The target was an HTH arsR-type domain-containing protein.

Target sequence: MVVDELTDEVVDHLFHALADATRRDIVRRCVREELSVSRLAEAYPMSFAAVQKHVAVLHRAGLVTKRRSGRQQLVRTDLDAVRRARQVLDELEATWRARVDRMARLLAHDDADPAADDPAADDRGRGGNR

Starting nanobody (VHH), numbered sequentially along the chain: EVQLVESGGGVVQPGRSLRLSCAASGFTLSEYALHWVRQAPGKGLEWIGNIIWDGSTKYNPSLKSLVTISRDDSTNTLYLQMNSLRAEDTAIYYCARRSYSDDDSQPELTIYWGKGTLVTVSS

Predicted starting complex, target first:
């Protein structure tokens, strides 16, 4: 929707946050239920402060939200942010596919009129049907 | 509630192998980091290793070639396999888990552990 939301900086934050096995597990655990930072800290062989840093990285990347409940900070995965990370990968794949399709059309035109490569050559890749 | 019960200790000859068990109740083992520790007579506690959610393990470098930690999620049981036992491996062996208070601003750490199981390595 908002194009500028997927700037290189935003993309870097998303993938940096996901480039750690502990952080990926936190995201997985917090999809279906909210978990406190204390409960998360019980799952990992690291200090409470280290787990807080992981949650902070995820939170800054938008991958989790935090809400206070009593004396707990409850963490939940934001599925919209996960969808945005998938979208980045989908766009990369689409770019690659488009390059493959253009090359295929070029090779199909080696014997053909060079003018057929005109920009309106639009639709030669559409469905492959002539 | 939360309980950890170690078993499988006993008197063994040097060079032999032994597998210790830790039966857990009141919680699902695979959701927590679990540790093995031991205490030899007159010595302090020595960390042996741990196992985490994905089954990966880490070990005390001085024991790494002699021990293997595993768990059976169907029986909620943690294991410590010890090989090539030596007299210095004589100790009480404990399994342990962290527990934090539900106050994320001032988390208080406590440890759940069992009574331990005694391993005596004697010729």
């Amino acid at each position: 929707m908002v194009v500028d939301e997927l700037t290189d900086e935003v993309v870097d934050h998303l993938f940096h946050a996901l480039a750690d096995a502990t952080r990926r597990d936190i995201v997985r655990r917090c999809v279906r239920e909210e978990l406190s930072v204390s409960r998360l800290a019980e799952a990992y062989p690291m200090s409470f402060a280290a787990v807080q840093k992981h949650v902070a990285v995820l939170h800054r990347a938008g991958l989790v939200t935090k809400r206070r409940s009593g004396r707990q900070q409850l963490v939940r995965t934001d599925l919209d942010a996960v969808r945005r990370a998938r979208q980045v990968l989908d766009e990369l794949e689409a770019t690659w596919r488009a390059r493959v399709d253009r090359m295929a059309r070029l090779l199909a035109h080696d014997d053909a009129d060079p003018a057929a490569d005109d920009p309106a050559a639009d639709d030669r890749g559409r469905g492959g049907n002539r | 509630e939360v309980q950890l019960v170690e078993s499988g200790g006993g008197v063994v000859q040097p060079g032999r192998s032994l597998r210790l068990s830790c039966a857990a109740s009141g919680f699902t083992l695979s959701e927590y980091a679990l540790h093995w520790v031991r205490q030899a007579p007159g010595k302090g506690l020595e960390w042996i290793g741990n196992i985490i959610w994905d089954g990966s393990t880490k070990y005390n470098p001085s024991l790494k070639s002699l021990v293997t930690i595993s768990r059976d999620d169907s029986t909620n049981t943690l294991y410590l396999q010890m090989n090539s036992l030596r007299a210095e491996d004589t100790a009480i062996y404990y399994c342990a888990r962290r527990s934090y208070s539900d106050d994320d601003s001032q988390p208080e750490l406590t440890i759940y552990w069992g009574k331990g199981t005694l391993v005596t390595v004697s010729s």

All structures and outcomes here were predicted by a model, and none was measured.

The first variant, Asp103Glu in the binder's CDR3, underperformed the starting design in silico. Asp103 had rested against the target's Arg71 and formed a salt bridge with it. Glutamate kept the charge but added a methylene, which may have spoiled the fit, although the variant gave no reliable pose to inspect. The starting design remained the baseline.

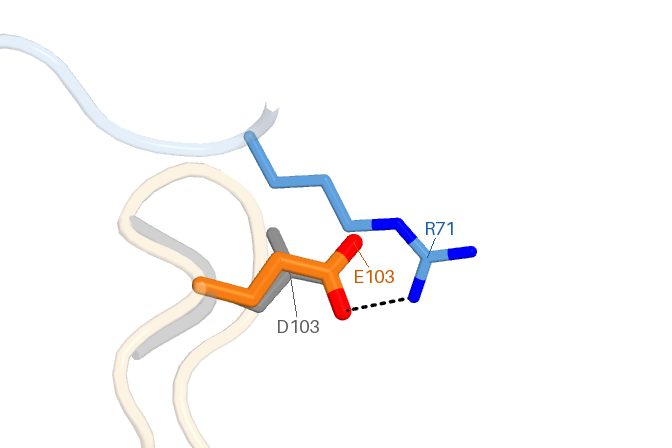
Asp103Glu beside the target's Arg71, with the old side chain in gray, the new one in orange and the target residue in blue. The close-ups each come from a single predicted structure, whose polar contacts are dashed; the text counts only contacts that most of the models share.

Pairing Ile52Val in CDR2 with Asp103Glu was disfavored by the calculation. Ile52 had lain against the target's Pro45, and Asp103 against its Arg71, but the variant could not be placed with confidence. Since Asp103Glu had underperformed alone, the result said little about valine.

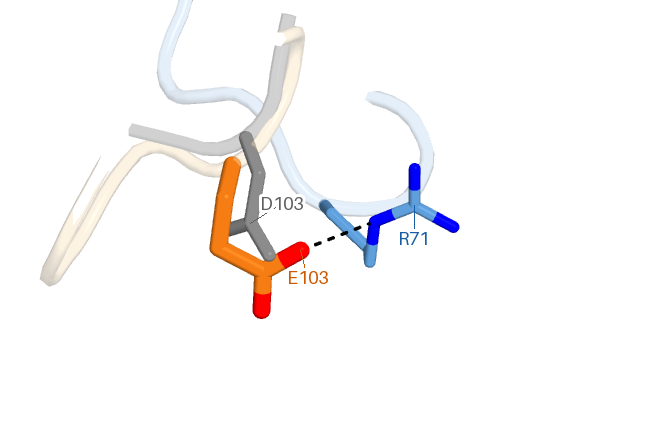
The Asp103Glu edit of this pair, with the target's Arg71.

Asn50Arg in CDR2 was predicted to destabilize the complex. Asn50 had only grazed the target's Pro45. A long, charged side chain may have been hard to accommodate there, but no dependable pose emerged to confirm this.

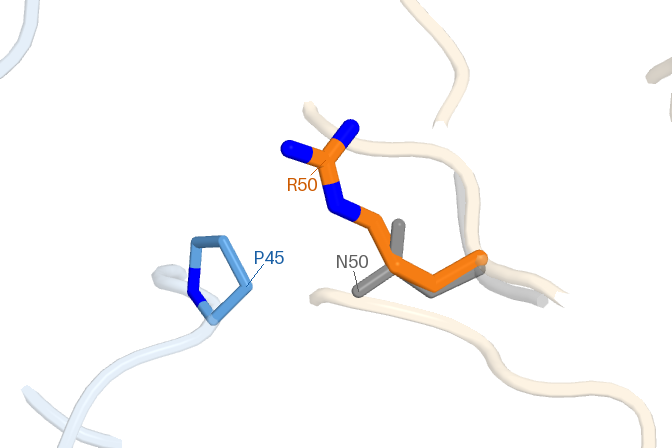
Asn50Arg beside the target's Pro45.

Tyr32His in CDR1 outperformed the baseline in silico and was carried forward. Tyrosine had leaned on the target's Arg39 and Glu42, whereas histidine only brushed Arg39. The binder's Ala33 gave up a backbone hydrogen bond to target Glu42 and contacts with Tyr44 and Pro45, settling against Ala43 instead. The binder's His35 also met target Ala43 and hydrogen-bonded to the Glu42 backbone. The benefit probably came from this reseating more than from the new histidine's own contact.

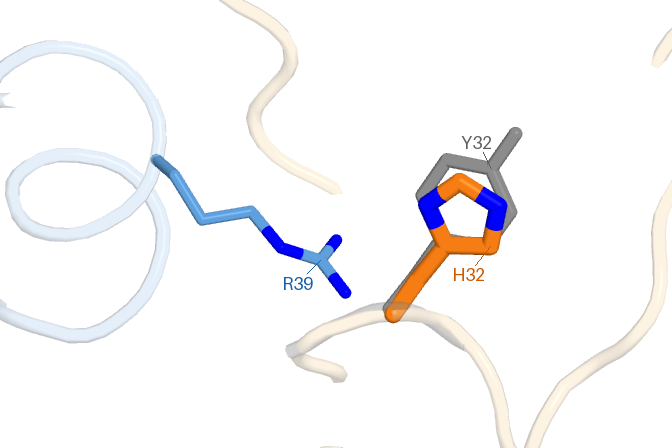
Tyr32His near the target's Arg39, with the old binder laid onto the new pose.

The calculation disfavored Pro107Trp in CDR3. Both residues sat against the target's Phe48, and the backbone of binder Asp102 gained a hydrogen bond to target Gln72, so the contacts did not explain the result. Proline's rigidity may have helped shape the loop.

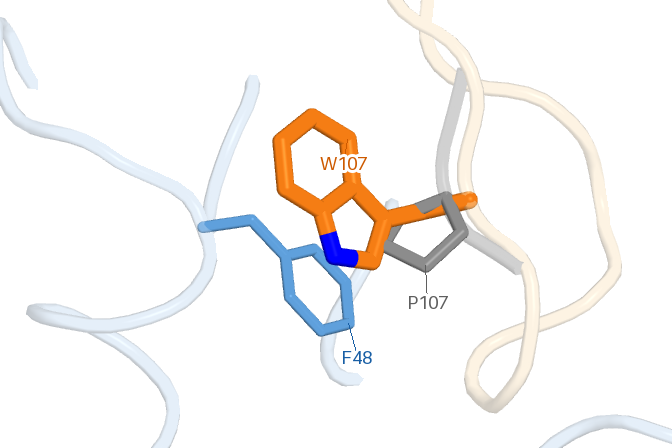
Pro107Trp with the target's Phe48.

Asp104Leu, also in CDR3, underperformed in silico. Aspartate had hydrogen-bonded to the target's Ser38 side chain and the backbones of Ser38 and Gln73, and its main chain had paired with that of target Arg71. Leucine, whose side chain cannot accept hydrogen bonds, merely skimmed target Phe48 and Arg71. The binder's Asp103 picked up bonds to the backbones of target Val37 and Ser38, but this apparently fell short, and the salt bridge from binder Lys58 to target Asp25 also disappeared.

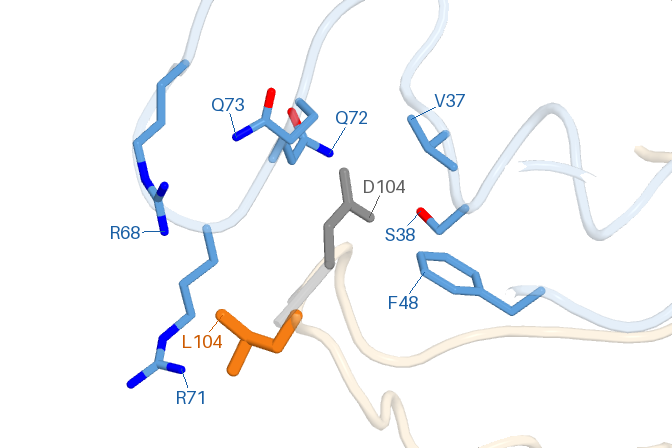
Asp104Leu among the target's Val37, Ser38, Phe48, Arg68, Arg71, Gln72 and Gln73.

Ser105Arg in CDR3 left the prediction about unchanged and was not kept. Serine had hardly reached the target's Arg71, and arginine put a second positive charge close to it. Any repulsion seemed to cost little, perhaps because both side chains were flexible.

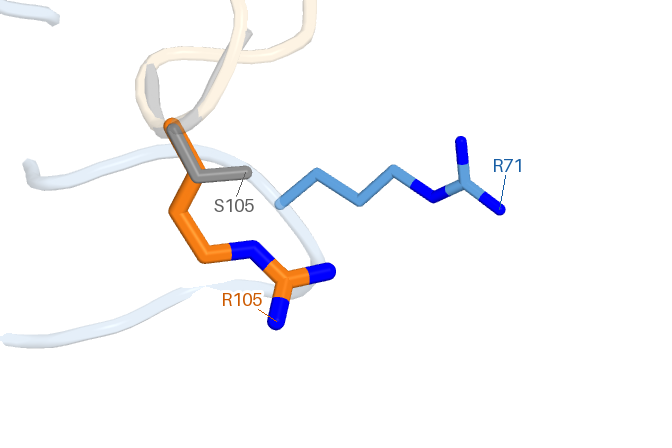
Ser105Arg next to the target's Arg71.

Ile52Leu in CDR2 performed on a par with the baseline in silico, so isoleucine stayed. Both isomers lay against the target's Arg29 and Ala43, suggesting that the branching of the side chain mattered little.

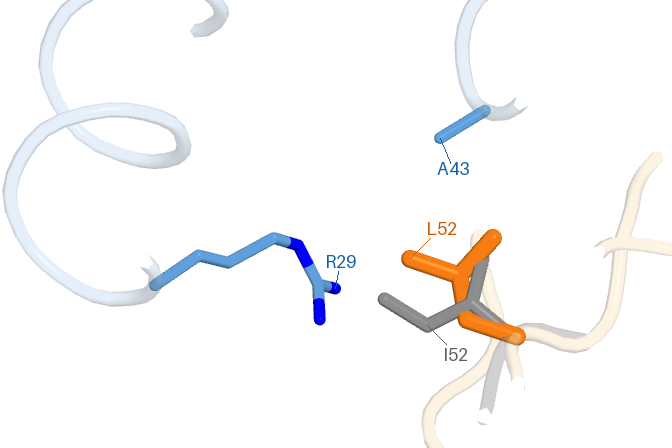
Ile52Leu with the target's Arg29 and Ala43.

Asp103Pro in CDR3 was strongly disfavored by the calculation. Asp103 had been in contact with the target's Arg71, and the variant had no trustworthy pose. Proline removed a negative charge and a backbone NH while restricting the main chain, which may have distorted the loop beside the binder's Asp104.

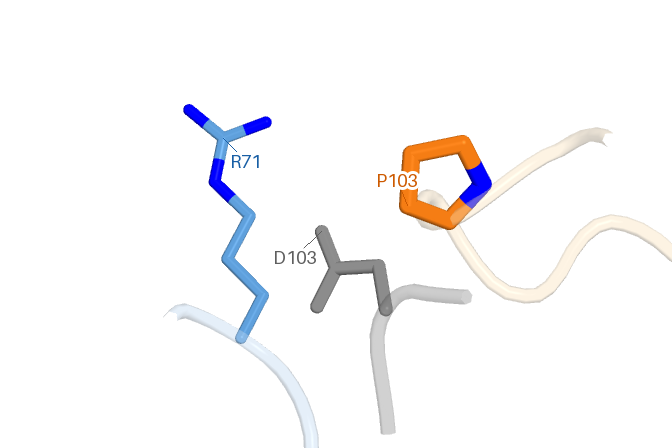
Asp103Pro near the target's Arg71, with the variant laid onto the earlier design's pose.

With Trp53Tyr in CDR2, the complex was predicted to be less stable. Tyrosine kept tryptophan's contacts with the target's Leu35 and Arg39 and added hydrogen bonds to Glu42 and the Arg39 backbone, while binder Ser56 lost its bond to target Arg29. The new polar contacts apparently did not make up for that loss and the smaller ring.

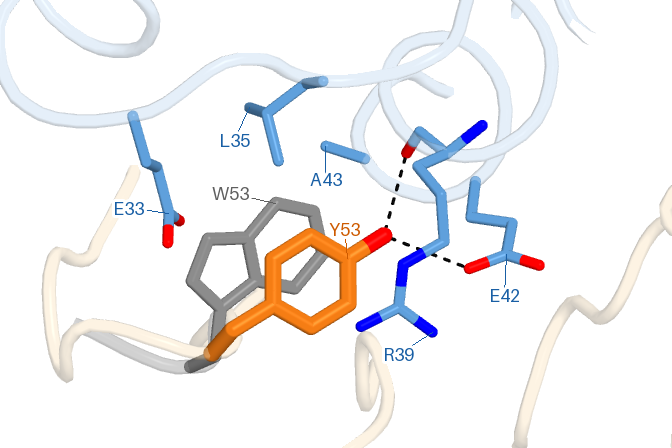
Trp53Tyr among the target's Glu33, Leu35, Arg39, Glu42 and Ala43.

Lys58Leu in CDR2 was predicted to stabilize the complex and joined Tyr32His in the baseline. Lysine had formed a salt bridge with the target's Asp25, whereas leucine rested on its Tyr44. Contact between binder Ala33 and target Ala43 was lost. Covering an aromatic ring with a nonpolar side chain was plausibly worth more than a charge pair that had to compete with water.

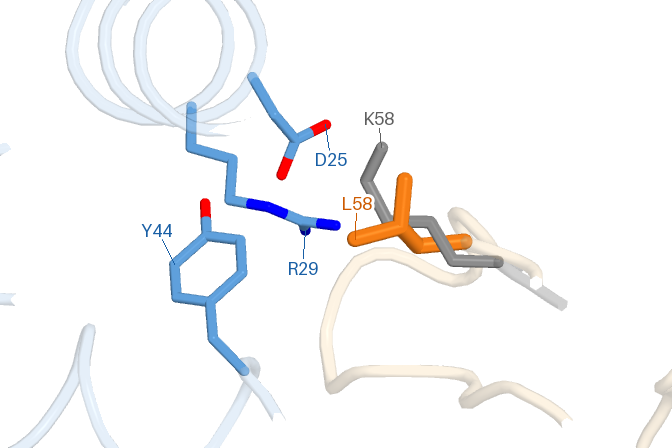
Lys58Leu with the target's Asp25, Arg29 and Tyr44.

The calculation was indifferent to Ser56Thr in CDR2, and serine was retained. Either residue hydrogen-bonded to the target's Arg29, and the extra methyl group found no new contact.

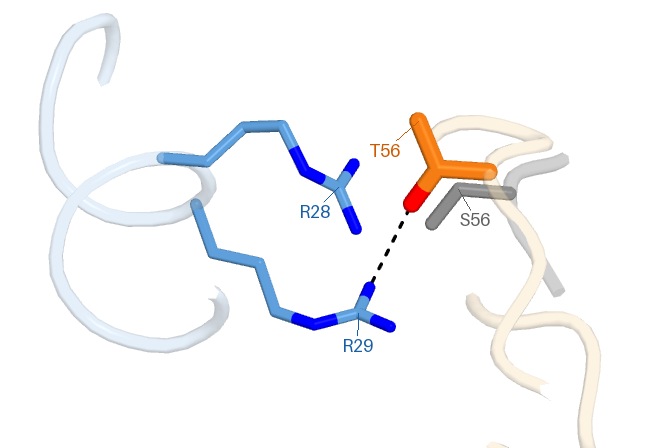
Ser56Thr beside the target's Arg28 and Arg29.

Ile52Glu in CDR2 together with Tyr100Leu in CDR3 underperformed by a wide margin in silico. Tyr100 had nestled among the target's Ser38, Ala41, Glu42 and Phe48, hydrogen-bonding to Glu42 through its own backbone and also to the backbone of Phe48. Ile52 had covered target Arg29 and Ala43. The variant could not be reliably positioned, and the cause could have been the lost phenol ring, the new charge or both.

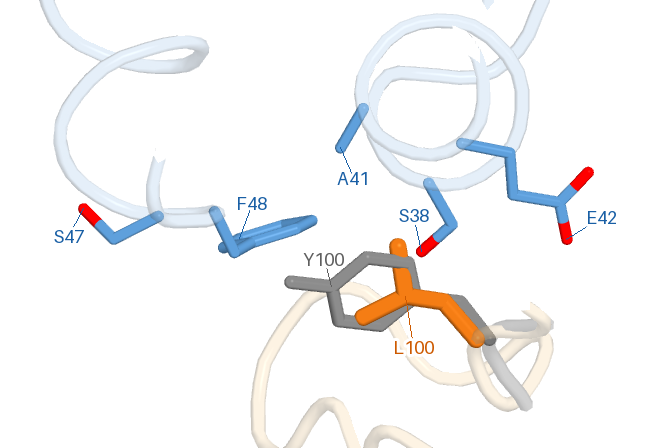
Tyr100Leu among the target's Ser38, Ala41, Glu42, Ser47 and Phe48.

Glu31Asp in CDR1 made no clear difference to the prediction and was not adopted. Both residues hydrogen-bonded to the target's Arg39 through their backbone, which probably made side-chain length unimportant.

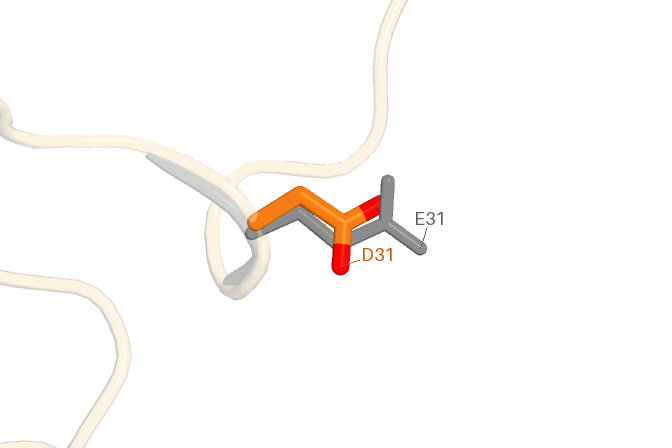
Glu31Asp, with no target residue close enough to be drawn.

A variant combining Ile52Gln and Leu58Ser in CDR2 was disfavored by the calculation. Glutamine preserved the contacts with the target's Arg29 and Ala43 and added hydrogen bonds to Asp25 and Arg29. Serine, however, lost leucine's hold on target Tyr44 and found no lasting partner. That loss was a plausible cause, but neither edit was tested alone.

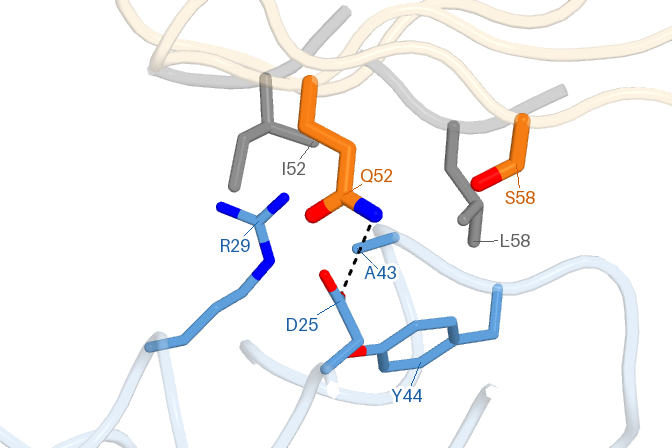
Ile52Gln and Leu58Ser with the target's Asp25, Arg29, Ala43 and Tyr44.

Asn50Ile in CDR2 was predicted to destabilize the complex severely. Asparagine had hydrogen-bonded to the backbone of the target's Ala43, which isoleucine could only lean against. The binder's His35 also lost its bond to the target's Glu42 backbone and its contact with Ala43. New contacts from binder Trp53 to target Ala43 and binder Leu58 to target Pro45 did not compensate. Together with Asn50Arg, this suggested that the position needed a compact polar side chain.

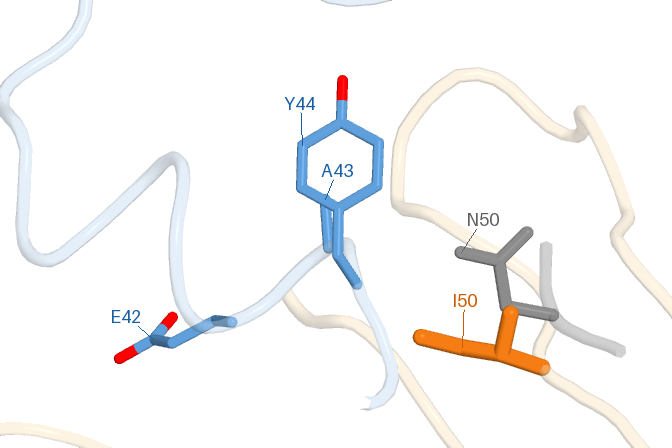
Asn50Ile beside the target's Glu42, Ala43 and Tyr44.

Ile52Val in CDR2 with Ser105Asp in CDR3 was favored by the calculation, and both edits entered the baseline. Valine stayed against the target's Arg29 but let go of Ala43, which binder Ala33 now touched in place of target Glu42. Where serine had scarcely met target Arg71, aspartate formed salt bridges with both Arg68 and Arg71. Charge pairing was a reasonable explanation, although no variant separated its effect from that of valine.

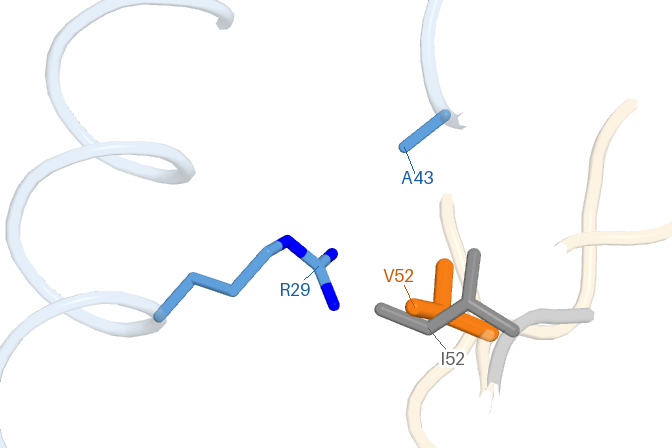
Ile52Val with the target's Arg29 and Ala43.

Ser56Tyr in CDR2 came out about level with the baseline in silico and was not kept. Serine had hydrogen-bonded to the target's Arg28 and Arg29, while tyrosine lay against Arg28, and binder Ala33 shifted from target Ala43 back to Glu42. The exchange appeared to be roughly even.

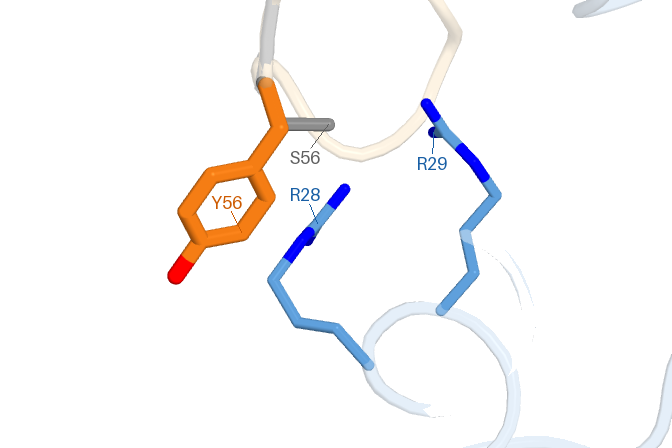
Ser56Tyr beside the target's Arg28 and Arg29.

The best design carried Tyr32His, Ile52Val, Lys58Leu and Ser105Asp. It far outperformed the starting nanobody in silico, and its interface was predicted with confidence.

Final sequence: EVQLVESGGGVVQPGRSLRLSCAASGFTLSEHALHWVRQAPGKGLEWIGNIVWDGSTLYNPSLKSLVTISRDDSTNTLYLQMNSLRAEDTAIYYCARRSYSDDDDQPELTIYWGKGTLVTVSS

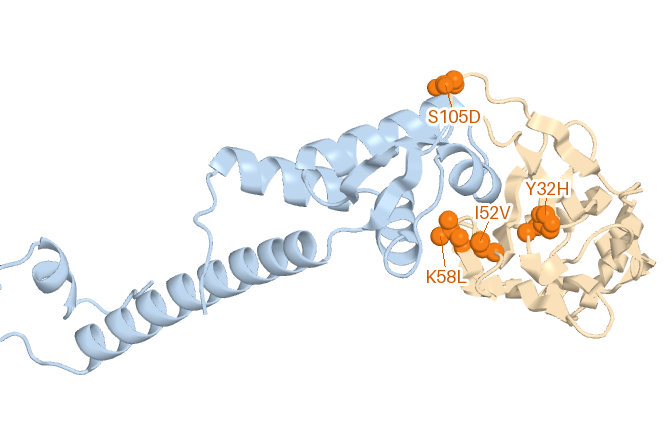
The whole final complex, with the target in pale blue, the binder in pale orange and the side chains that differ from the start as orange spheres.

Against this target, the predictions favored an acidic CDR3. Binder Asp103 and Asp105 paired with target Arg71, Asp105 also reached target Arg68, and Asp104 hydrogen-bonded to the target backbone at Val37, Ser38 and Gln73. The favored designs kept Tyr100 and Pro107 against target Phe48. Binder Arg98, never edited, bonded to the backbone of target Ala41, Tyr44 and Met46.

Elsewhere in the binder, the predictions favored histidine over tyrosine at 32, with polar His35 and Asn50 meeting the backbone of target Glu42 and Ala43. They preferred tryptophan at 53 against target Leu35 and Arg39, leucine at 58 against target Tyr44 and, less certainly, an aliphatic residue at 52. Binder Asp54, also unedited, paired with target Arg28 and Arg29, while binder positions 31 and 56 tolerated the edits tried.

The calculation argued against glutamate or proline at binder position 103, leucine at 104, tryptophan at 107, and arginine or isoleucine at 50. Extra hydrogen bonds did not guarantee a better prediction, and the favored designs combined bonds to the target's backbone with well-placed nonpolar contacts.